# Mutating a nanobody against a PASTA domain-containing protein

The target was a PASTA domain-containing protein from Amycolatopsis mediterranei.

Target sequence: MTTVIVTAFAIGIFSRNLPPIGEQILRPMPNVVSRDAADAISELNRLGFTVSQLKQVPGPGKPGSVAVEDPSAGTMAVVGQPVTLSVFK

Starting nanobody, numbered sequentially along the chain: EVQLVESGGGLVQPGGSLRLSCAASGVTSSNYQMGWFRQAPGKGREFVATHITLLGRDRTNYADSVKGRFTISRDNAGNSVYLQMNSLRAEDTAVYYCLFQGLTVGGGPRIITYWGQGTQVTVSS

This is the structural model for those sequences.
């Protein structure tokens, strides 16, 4: 069935040593805004997400805490899609 | 280029112990995550444990199903991580994959997730 190959191209074929492609898993993004960035990454991992970009932004929050998460909290996201955290300077 | 070398898998009886090792080479970042995910036949890959060093802070985290039985630790001299697995159960049977991410902060390129080739852990009578 060609569906597995298409899924691999769309989701996983761009990562080195990717394990076998299975069914897409959708989960709501946890709310990690204002949490320490390391704690946020851990929470994402517990739900099967991995972070793909860390940005730094100016602002009033505690340095090292999450200002913005993308996709936003509550968004139904595919496990494996890009996740960006913006972290206060 | 990061390369991961995993070892320590095998066959063990229920209640037994195993220690997994993962050595990362080519690491150039002081901010990183190393850890373990696992995949049982017919199931998706699931989180087991990680160690994160980020902005001068260290964090460890575990899946609820392994808390109290598994311990992740790190070798100060190299970029190696270990998973001590005690009180093993049949449901722990899976291929265990080492994960590495260099956690570059700022407007750089995407963070790449590196996976090992996997090591089989089988818990069976």
């Amino acid at each position: 069935m060609t569906t597995v190959i298409v899924t691999a191209f769309a989701i996983g074929i761009f990562s080195r040593n990717l394990p076998p492609i299975g069914e897409q898993i959708l989960r709501p993004m946890p709310n990690v805004v204002s949490r320490d960035a390391a704690d946020a990454i851990s929470e994402l991992n517990r739900l099967g997400f991995t972070v793909s970009q860390l940005k730094q932004v100016p602002g009033p929050g505690k340095p090292g805490s999450v200002a913005v998460e993308d996709p936003s909290a509550g968004t139904m996201a595919v496990v494996g899609q890009p996740v960006t955290l913006s972290v206060f300077k | 280029e990061v390369q991961l070398v995993e070892s320590g898998g095998g066959l063990v009886q229920p209640g037994g112990s195993l220690r997994l090792s993962c050595a990362a080479s080519g690491v150039t970042s002081s901010n990183y995550q190393m850890g373990w995910f696992r995949q049982a036949p017919g199931k998706g890959r699931e989180f087991v444990a990680t160690h994160i060093t980020l902005l001068g802070r260290d964090r460890t985290n575990y899946a609820d199903s392994v808390k109290g039985r598994f311990t992740i630790s790190r070798d100060n001299a190299g970029n190696s991580v270990y998973l001590q697995m005690n009180s093993l159960r049949a449901e722990d049977t899976a291929v265990y994959y080492c994960l590495f991410q260099g956690l570059t902060v700022g407007g750089g390129p995407r963070i790449i997730t590196y996976w090992g080739q996997g090591t089989q852990v089988t818990v069976s009578s």

Every structure and binding outcome here was predicted by computer, not measured.

The first candidate put threonine in place of Pro109 and valine in place of Ile111 in the binder's CDR3 loop, and the predicted effect was detrimental. Val111 kept the backbone hydrogen bond to target Ser52 and the packing along Ser52 to Leu54, while Thr109 only grazed the target. These contacts did not explain the loss. The starting design remained the template, the best design so far.

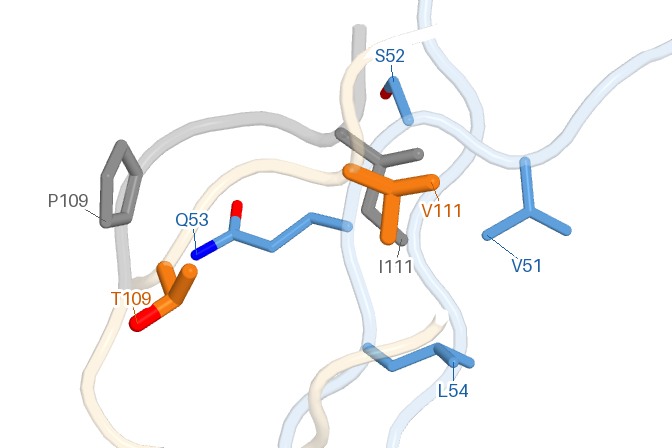
Valine in place of Ile111 and threonine in place of Pro109 beside target Val51 to Leu54, with old side chains gray, new ones orange and target residues blue. Only one of the repeated predictions is pictured each time, with dashes for its possible hydrogen bonds; the text goes by what most predictions agree on, which may be fewer bonds.

With phenylalanine in place of Val105 and glutamate in place of both Gly107 and Thr113, the modelled association seemed to improve. Val105 had touched Leu54 and Gln56 on a target strand, and the larger ring also reached Lys55 and Val87. Glu107 made a backbone hydrogen bond to target Gln53, and Glu113 hydrogen-bonded to target Thr50. Any of these CDR3 mutations could have helped, and all entered the template.

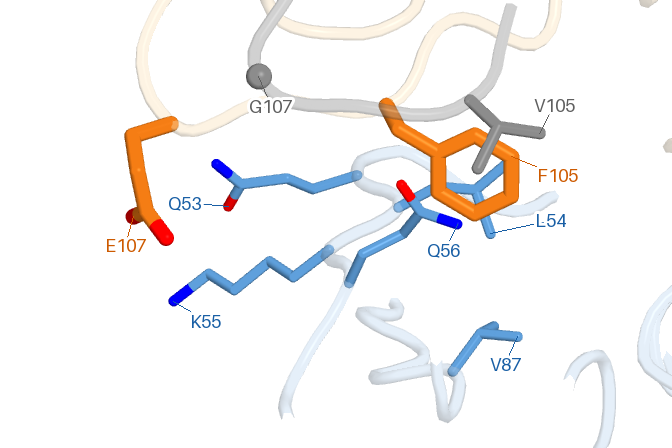
Phenylalanine in place of Val105 and glutamate in place of Gly107, with target Gln53 to Gln56 and Val87.

With proline in place of Thr50 in CDR2 and methionine in place of Leu103 in CDR3, predicted binding came out far weaker than for the template. Binder Thr50 had brushed target Asn45, and Leu103 had rested on target Leu54. The candidate could not be placed reliably, perhaps because proline disturbed the backbone.

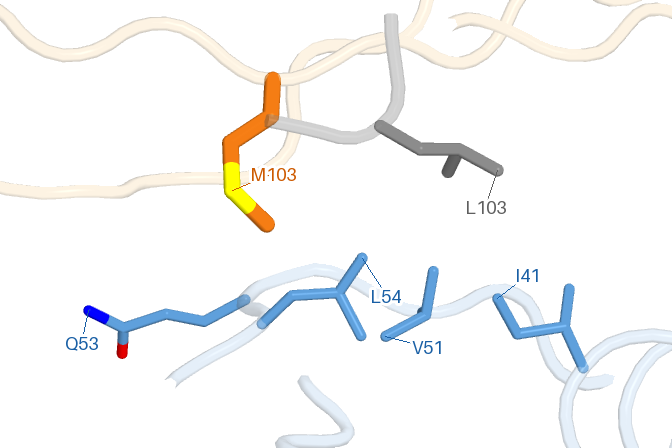
Methionine in place of Leu103, overlaid on the earlier pose, with target Ile41 and Leu54.

As a result of histidine in place of Arg57 and tyrosine in place of both Phe105 and Arg110, predicted affinity fell sharply. Arg57 in CDR2 had formed a salt bridge with target Asp36, which a mostly neutral histidine would struggle to replace. With no dependable model of the complex, the two CDR3 tyrosines remained suspects too.

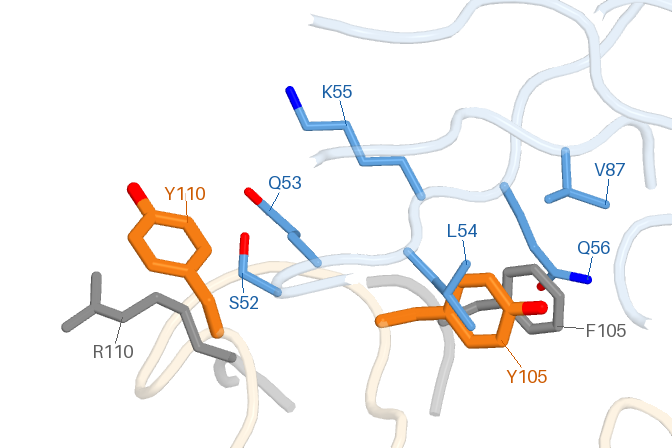
Tyrosine in place of Phe105 and Arg110, with target Ser52 to Gln56 and Val87.

For methionine in place of Leu103 and leucine in place of Ile111, the computed verdict was unfavorable. Both kept the old contacts, while Met103 added target Ile41 and Leu111 added target Val51. Touching more residues did not make a better candidate, and the cause was unclear.

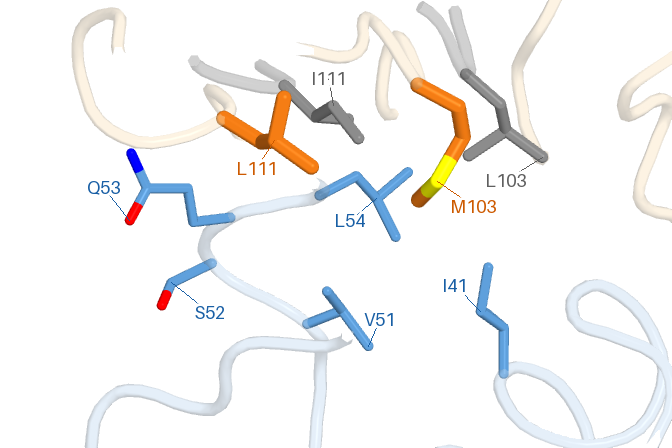
Leucine in place of Ile111 and methionine in place of Leu103, with target Ile41 and Val51 to Leu54.

With serine in place of binder Leu54, leucine in place of Gly106 and serine in place of Ile112, the modelled association seemed to deteriorate badly. No trustworthy pose emerged. The CDR2 leucine had covered Ala37 and Ala38 on the target's helix, a nonpolar patch probably ill suited to serine. Gly106 had paired with the backbone of target Leu54, an approach that a side chain might hinder.

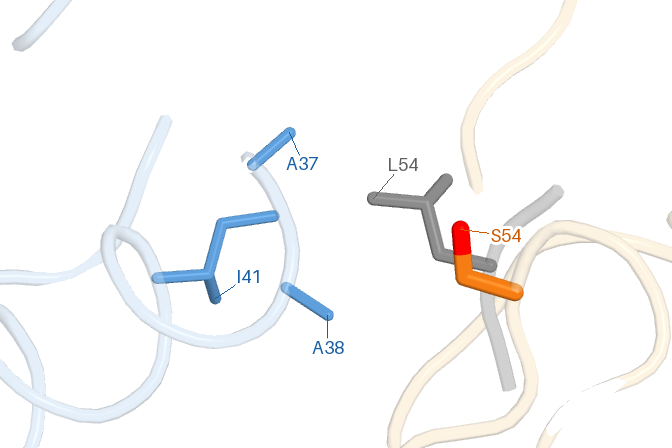
Serine in place of binder Leu54, overlaid on the earlier pose, with target Ala37, Ala38 and Ile41.

With arginine in place of Leu55 in CDR2 and phenylalanine in place of Leu103, computed binding came out much weaker. Arg55 settled against target Gly64 and Phe103 reached target Ile41, but Gly106 lost its backbone bond to target Leu54, and Phe105 lost contact with target Lys55. The bulky new ring may have nudged CDR3 off the strand.

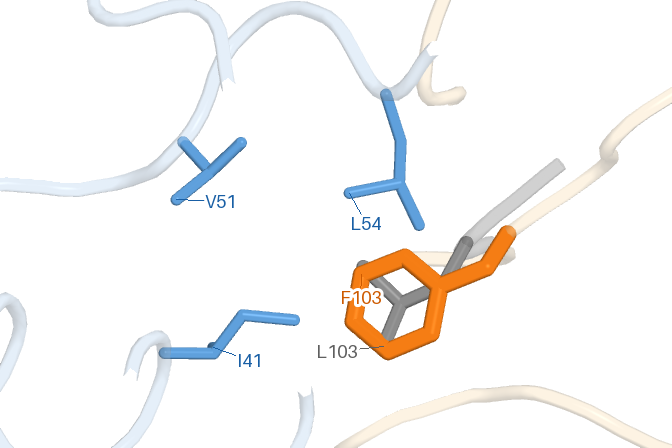
Phenylalanine in place of Leu103, with target Ile41, Val51 and Leu54.

As a result of valine in place of each of Gln33, Thr104 and Ile111, predicted affinity increased. Position 33 in CDR1 gave up its hydrogen bond to target Asn45, position 104 stayed peripheral, and Val111 added packing against target Val51. Next door, Arg110 gained a backbone bond to target Ser52. All three valines joined the template, though Val111 had also appeared in the weaker first candidate and could not take the credit alone.

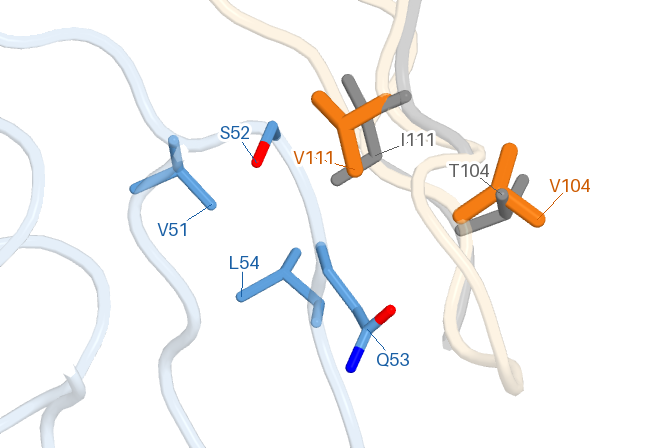
Valine in place of Ile111 and Thr104, with target Val51 to Leu54.

Methionine in place of Leu99 and tyrosine in place of Leu103 were predicted to be strongly detrimental. Position 99 still only skimmed target Thr50. Tyr103 added a hydrogen bond to the backbone of target Val51, but Gly106 again lost its backbone bond, and Glu107 lost a salt bridge to target Lys55. As before, a ring at 103 seemed to gain local contacts at its neighbors' expense.

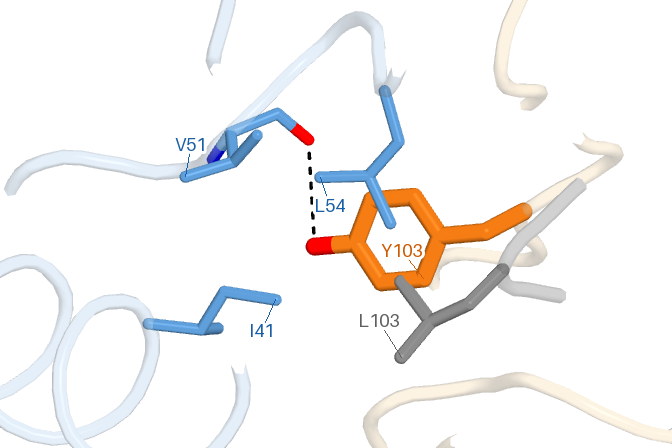
Tyrosine in place of Leu103, with target Ile41, Val51 and Leu54.

With phenylalanine in place of Leu103 and histidine in place of Phe105, the modelled association seemed to worsen greatly. Both original residues had leaned on target Leu54. The new arrangement was uncertain, but crowding at 103 and a more polar ring at 105 could each have spoiled that hydrophobic cluster.

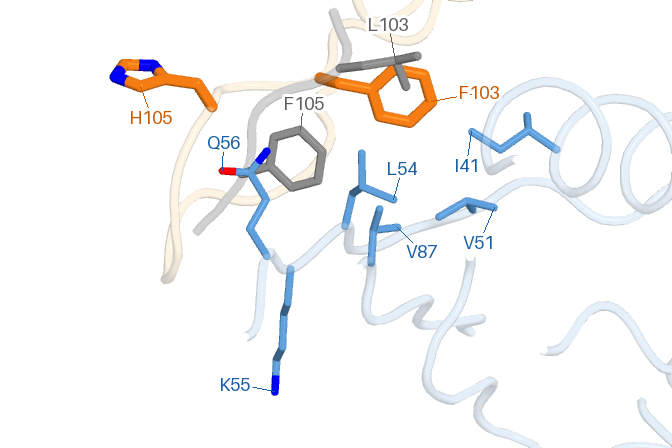
Phenylalanine in place of Leu103 and histidine in place of Phe105, with target Ile41, Leu54 and Val87.

With valine in place of binder Thr50, proline in place of Ile52 and tyrosine in place of Gln101, predicted binding came out far below the template's. The first two positions had lain against the target's helix, and Gln101 had hydrogen-bonded to the backbone of target Val51. No reliable pose was available to show which change mattered.

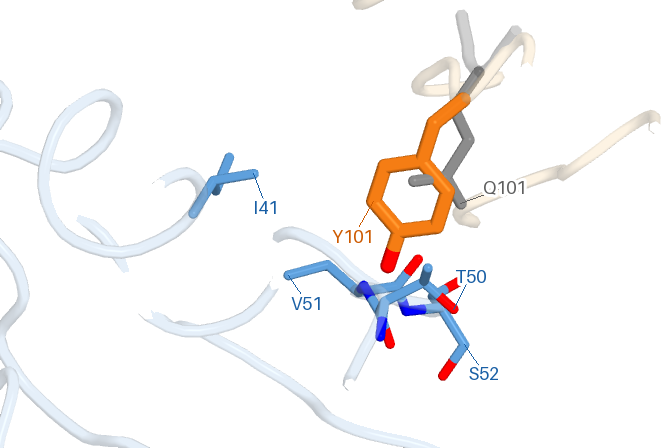
Tyrosine in place of Gln101, overlaid on the earlier pose, with target Ile41 and Thr50 to Ser52.

As a result of phenylalanine in place of Ile52 and arginine in place of Gly106, expected affinity dropped steeply. Ile52 had fitted against target Ala38, Ile41 and Ser42, and Gly106 against the strand's backbone. Either site may have lacked room for the extra bulk, though the complex was too uncertain to tell.

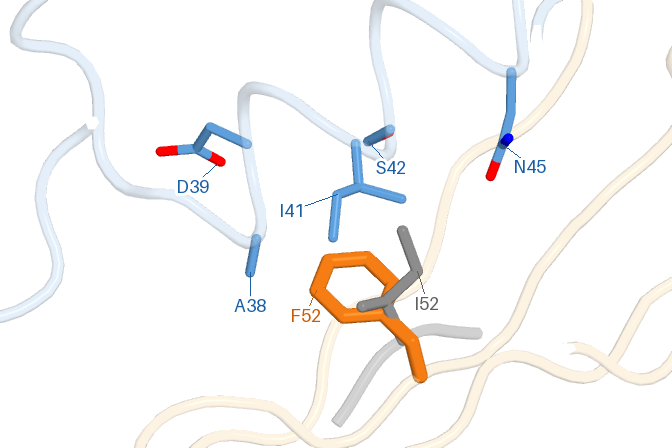
Phenylalanine in place of Ile52, overlaid on the earlier pose, with target Ala38, Ile41 and Ser42.

For isoleucine in place of Leu55 and glycine in place of Arg57, the computed verdict was very unfavorable, with no convincing placement. Leu55 had hardly touched the target, so losing the salt bridge from Arg57 to target Asp36 was the likelier cause. Glycine might also have loosened CDR2.

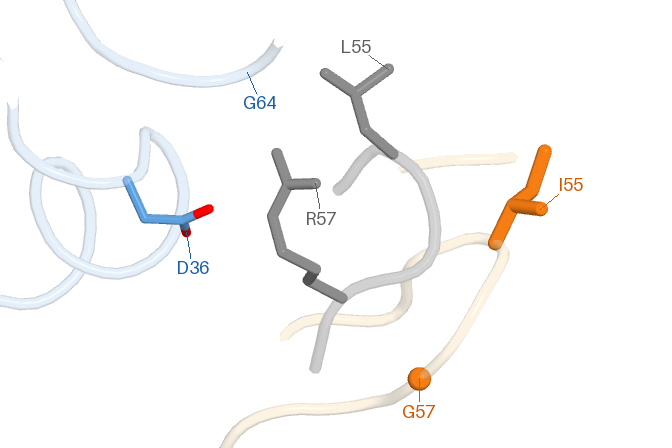
Glycine in place of Arg57 and isoleucine in place of Leu55, overlaid on the earlier pose, with target Asp36 and Gly64.

With isoleucine in place of Leu103 and threonine in place of Phe105, the modelled association seemed to deteriorate severely. Ile103 met target Gln53 instead of Ile41 and Leu54, and little Thr105 kept almost none of the ring's broad contact. Gln101 also switched its hydrogen bond from target Val51 to Thr50, suggesting that CDR3 had slipped.

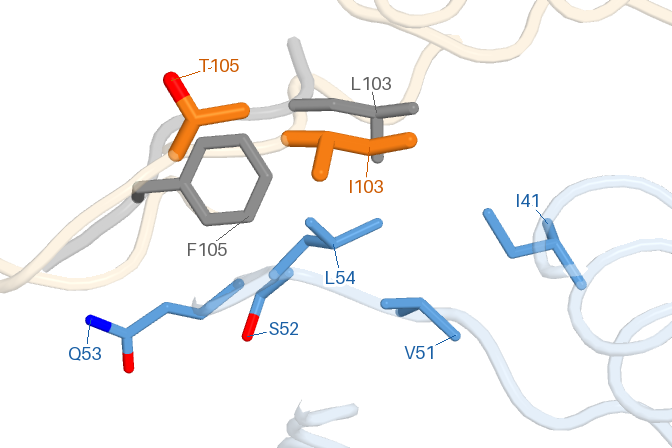
Isoleucine in place of Leu103 and threonine in place of Phe105, with the old binder overlaid on the new pose beside target Ile41, Gln53 and Leu54.

With threonine in place of Val33 and isoleucine in place of binder Leu54, predicted binding came out much weaker, and the pose was unresolved. Val33 had made only glancing contacts, while Leu54 had covered target Ala37 and Ala38. Leucine's shape may have mattered, but the contacts did not explain so large a loss.

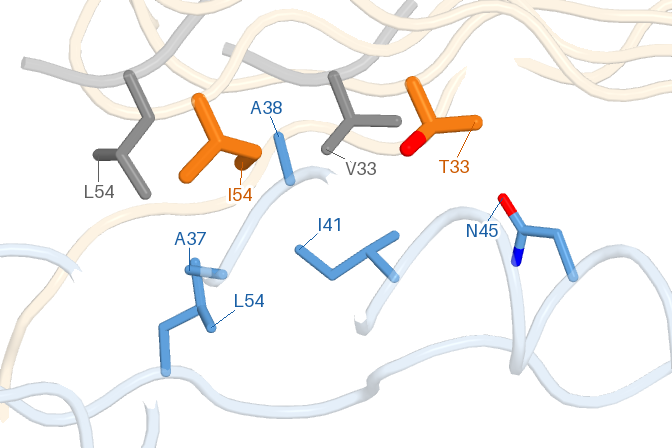
Isoleucine in place of binder Leu54 and threonine in place of Val33, with target Ala37, Ala38, Ile41 and Asn45.

As a result of histidine in place of Arg59 and tyrosine in place of both Leu103 and Pro109, computed affinity decreased greatly. Arg59 in CDR2 had formed salt bridges with target Asp36 and Asp39. Losing that charge and again putting a ring at 103 were plausible causes, with no credible pose to separate them.

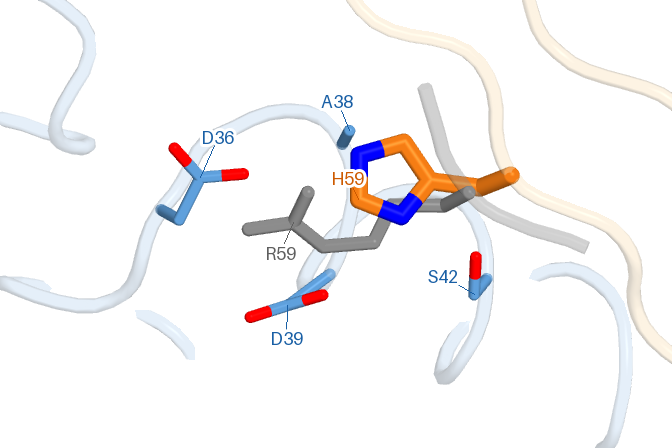
Histidine in place of Arg59, with target Asp36, Ala38, Asp39 and Ser42.

Aspartate in place of Asn31 and valine in place of Ile52 were predicted to be beneficial. Position 31 in CDR1 made no lasting target contact before or after. Val52 kept the packing against target Ala38, Ile41 and Ser42, and binder Thr50 gained a hydrogen bond to target Asn45. The smaller valine may have let CDR2 settle better, but neither mutation was tried alone. Both entered the template.

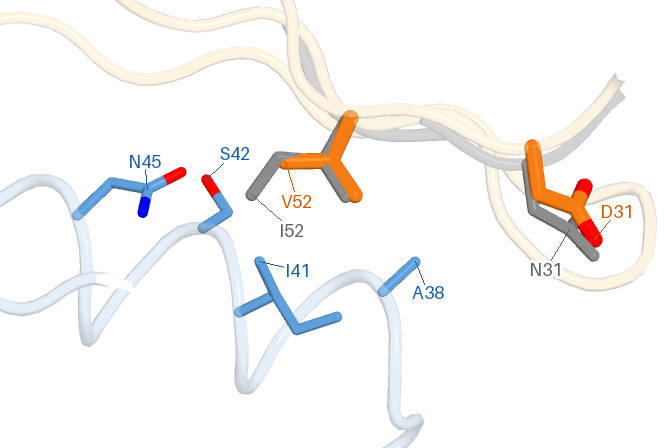
Valine in place of Ile52 and aspartate in place of Asn31, with the old binder overlaid on the new pose beside target Ala38, Ile41, Ser42 and Asn45.

With serine in place of Val33 and threonine in place of Phe105, the modelled association seemed to weaken drastically. Ser33 only brushed target Asn45, and Thr105 kept target Leu54 and Gln56 but lost Lys55 and Val87. The binder shifted, and Arg110 lost its backbone bond to target Ser52, consistent with the ring having anchored CDR3.

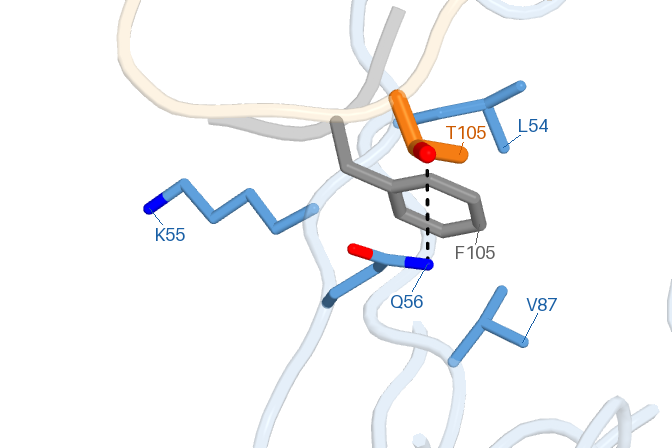
Threonine in place of Phe105, with target Leu54, Lys55, Gln56 and Val87.

The best design overall carried Asp31, Val33, Val52, Val104, Phe105, Glu107, Val111 and Glu113. It had a confidently modelled interface and was predicted to bind far better than the starting nanobody.

Final sequence: EVQLVESGGGLVQPGGSLRLSCAASGVTSSDYVMGWFRQAPGKGREFVATHVTLLGRDRTNYADSVKGRFTISRDNAGNSVYLQMNSLRAEDTAVYYCLFQGLVFGEGPRVIEYWGQGTQVTVSS

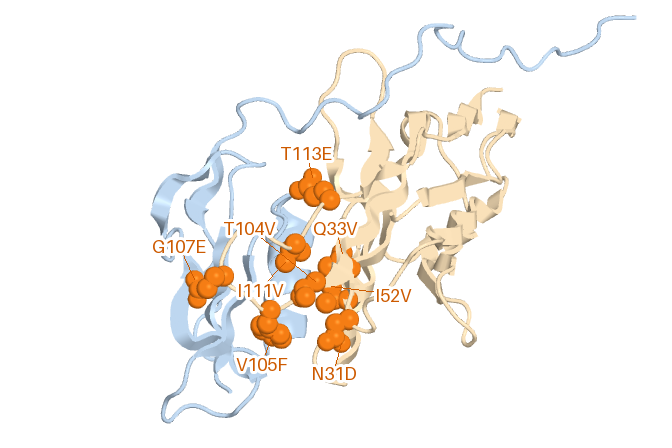
The whole final complex, with the target pale blue, the binder pale orange and side chains that differ from the start as orange spheres.

The predictions favored a binder that held the target's strand with CDR3 and its helix with CDR2. Along the strand and the loop before it, that meant leucine at 103 against target Ile41 and Leu54, phenylalanine at 105 reaching target Val87, and backbone hydrogen bonds from Gly106, Arg110 and Val111. Gln101 bonded to target Val51, while glutamates at 107 and 113 met target Lys55 and Thr50.

At the helix, they favored a compact hydrophobic residue at binder position 52, leucine at 54, threonine at 50 facing target Asn45, and arginines at 57 and 59 near target Asp36. Framework residues Phe47 and Asn61 lay against target Arg46. Although mutations always came in groups, the predictions argued against replacing Leu103, especially with a ring, making position 105 smaller or more polar, giving Gly106 a side chain, putting proline in CDR2, or removing either of those arginines.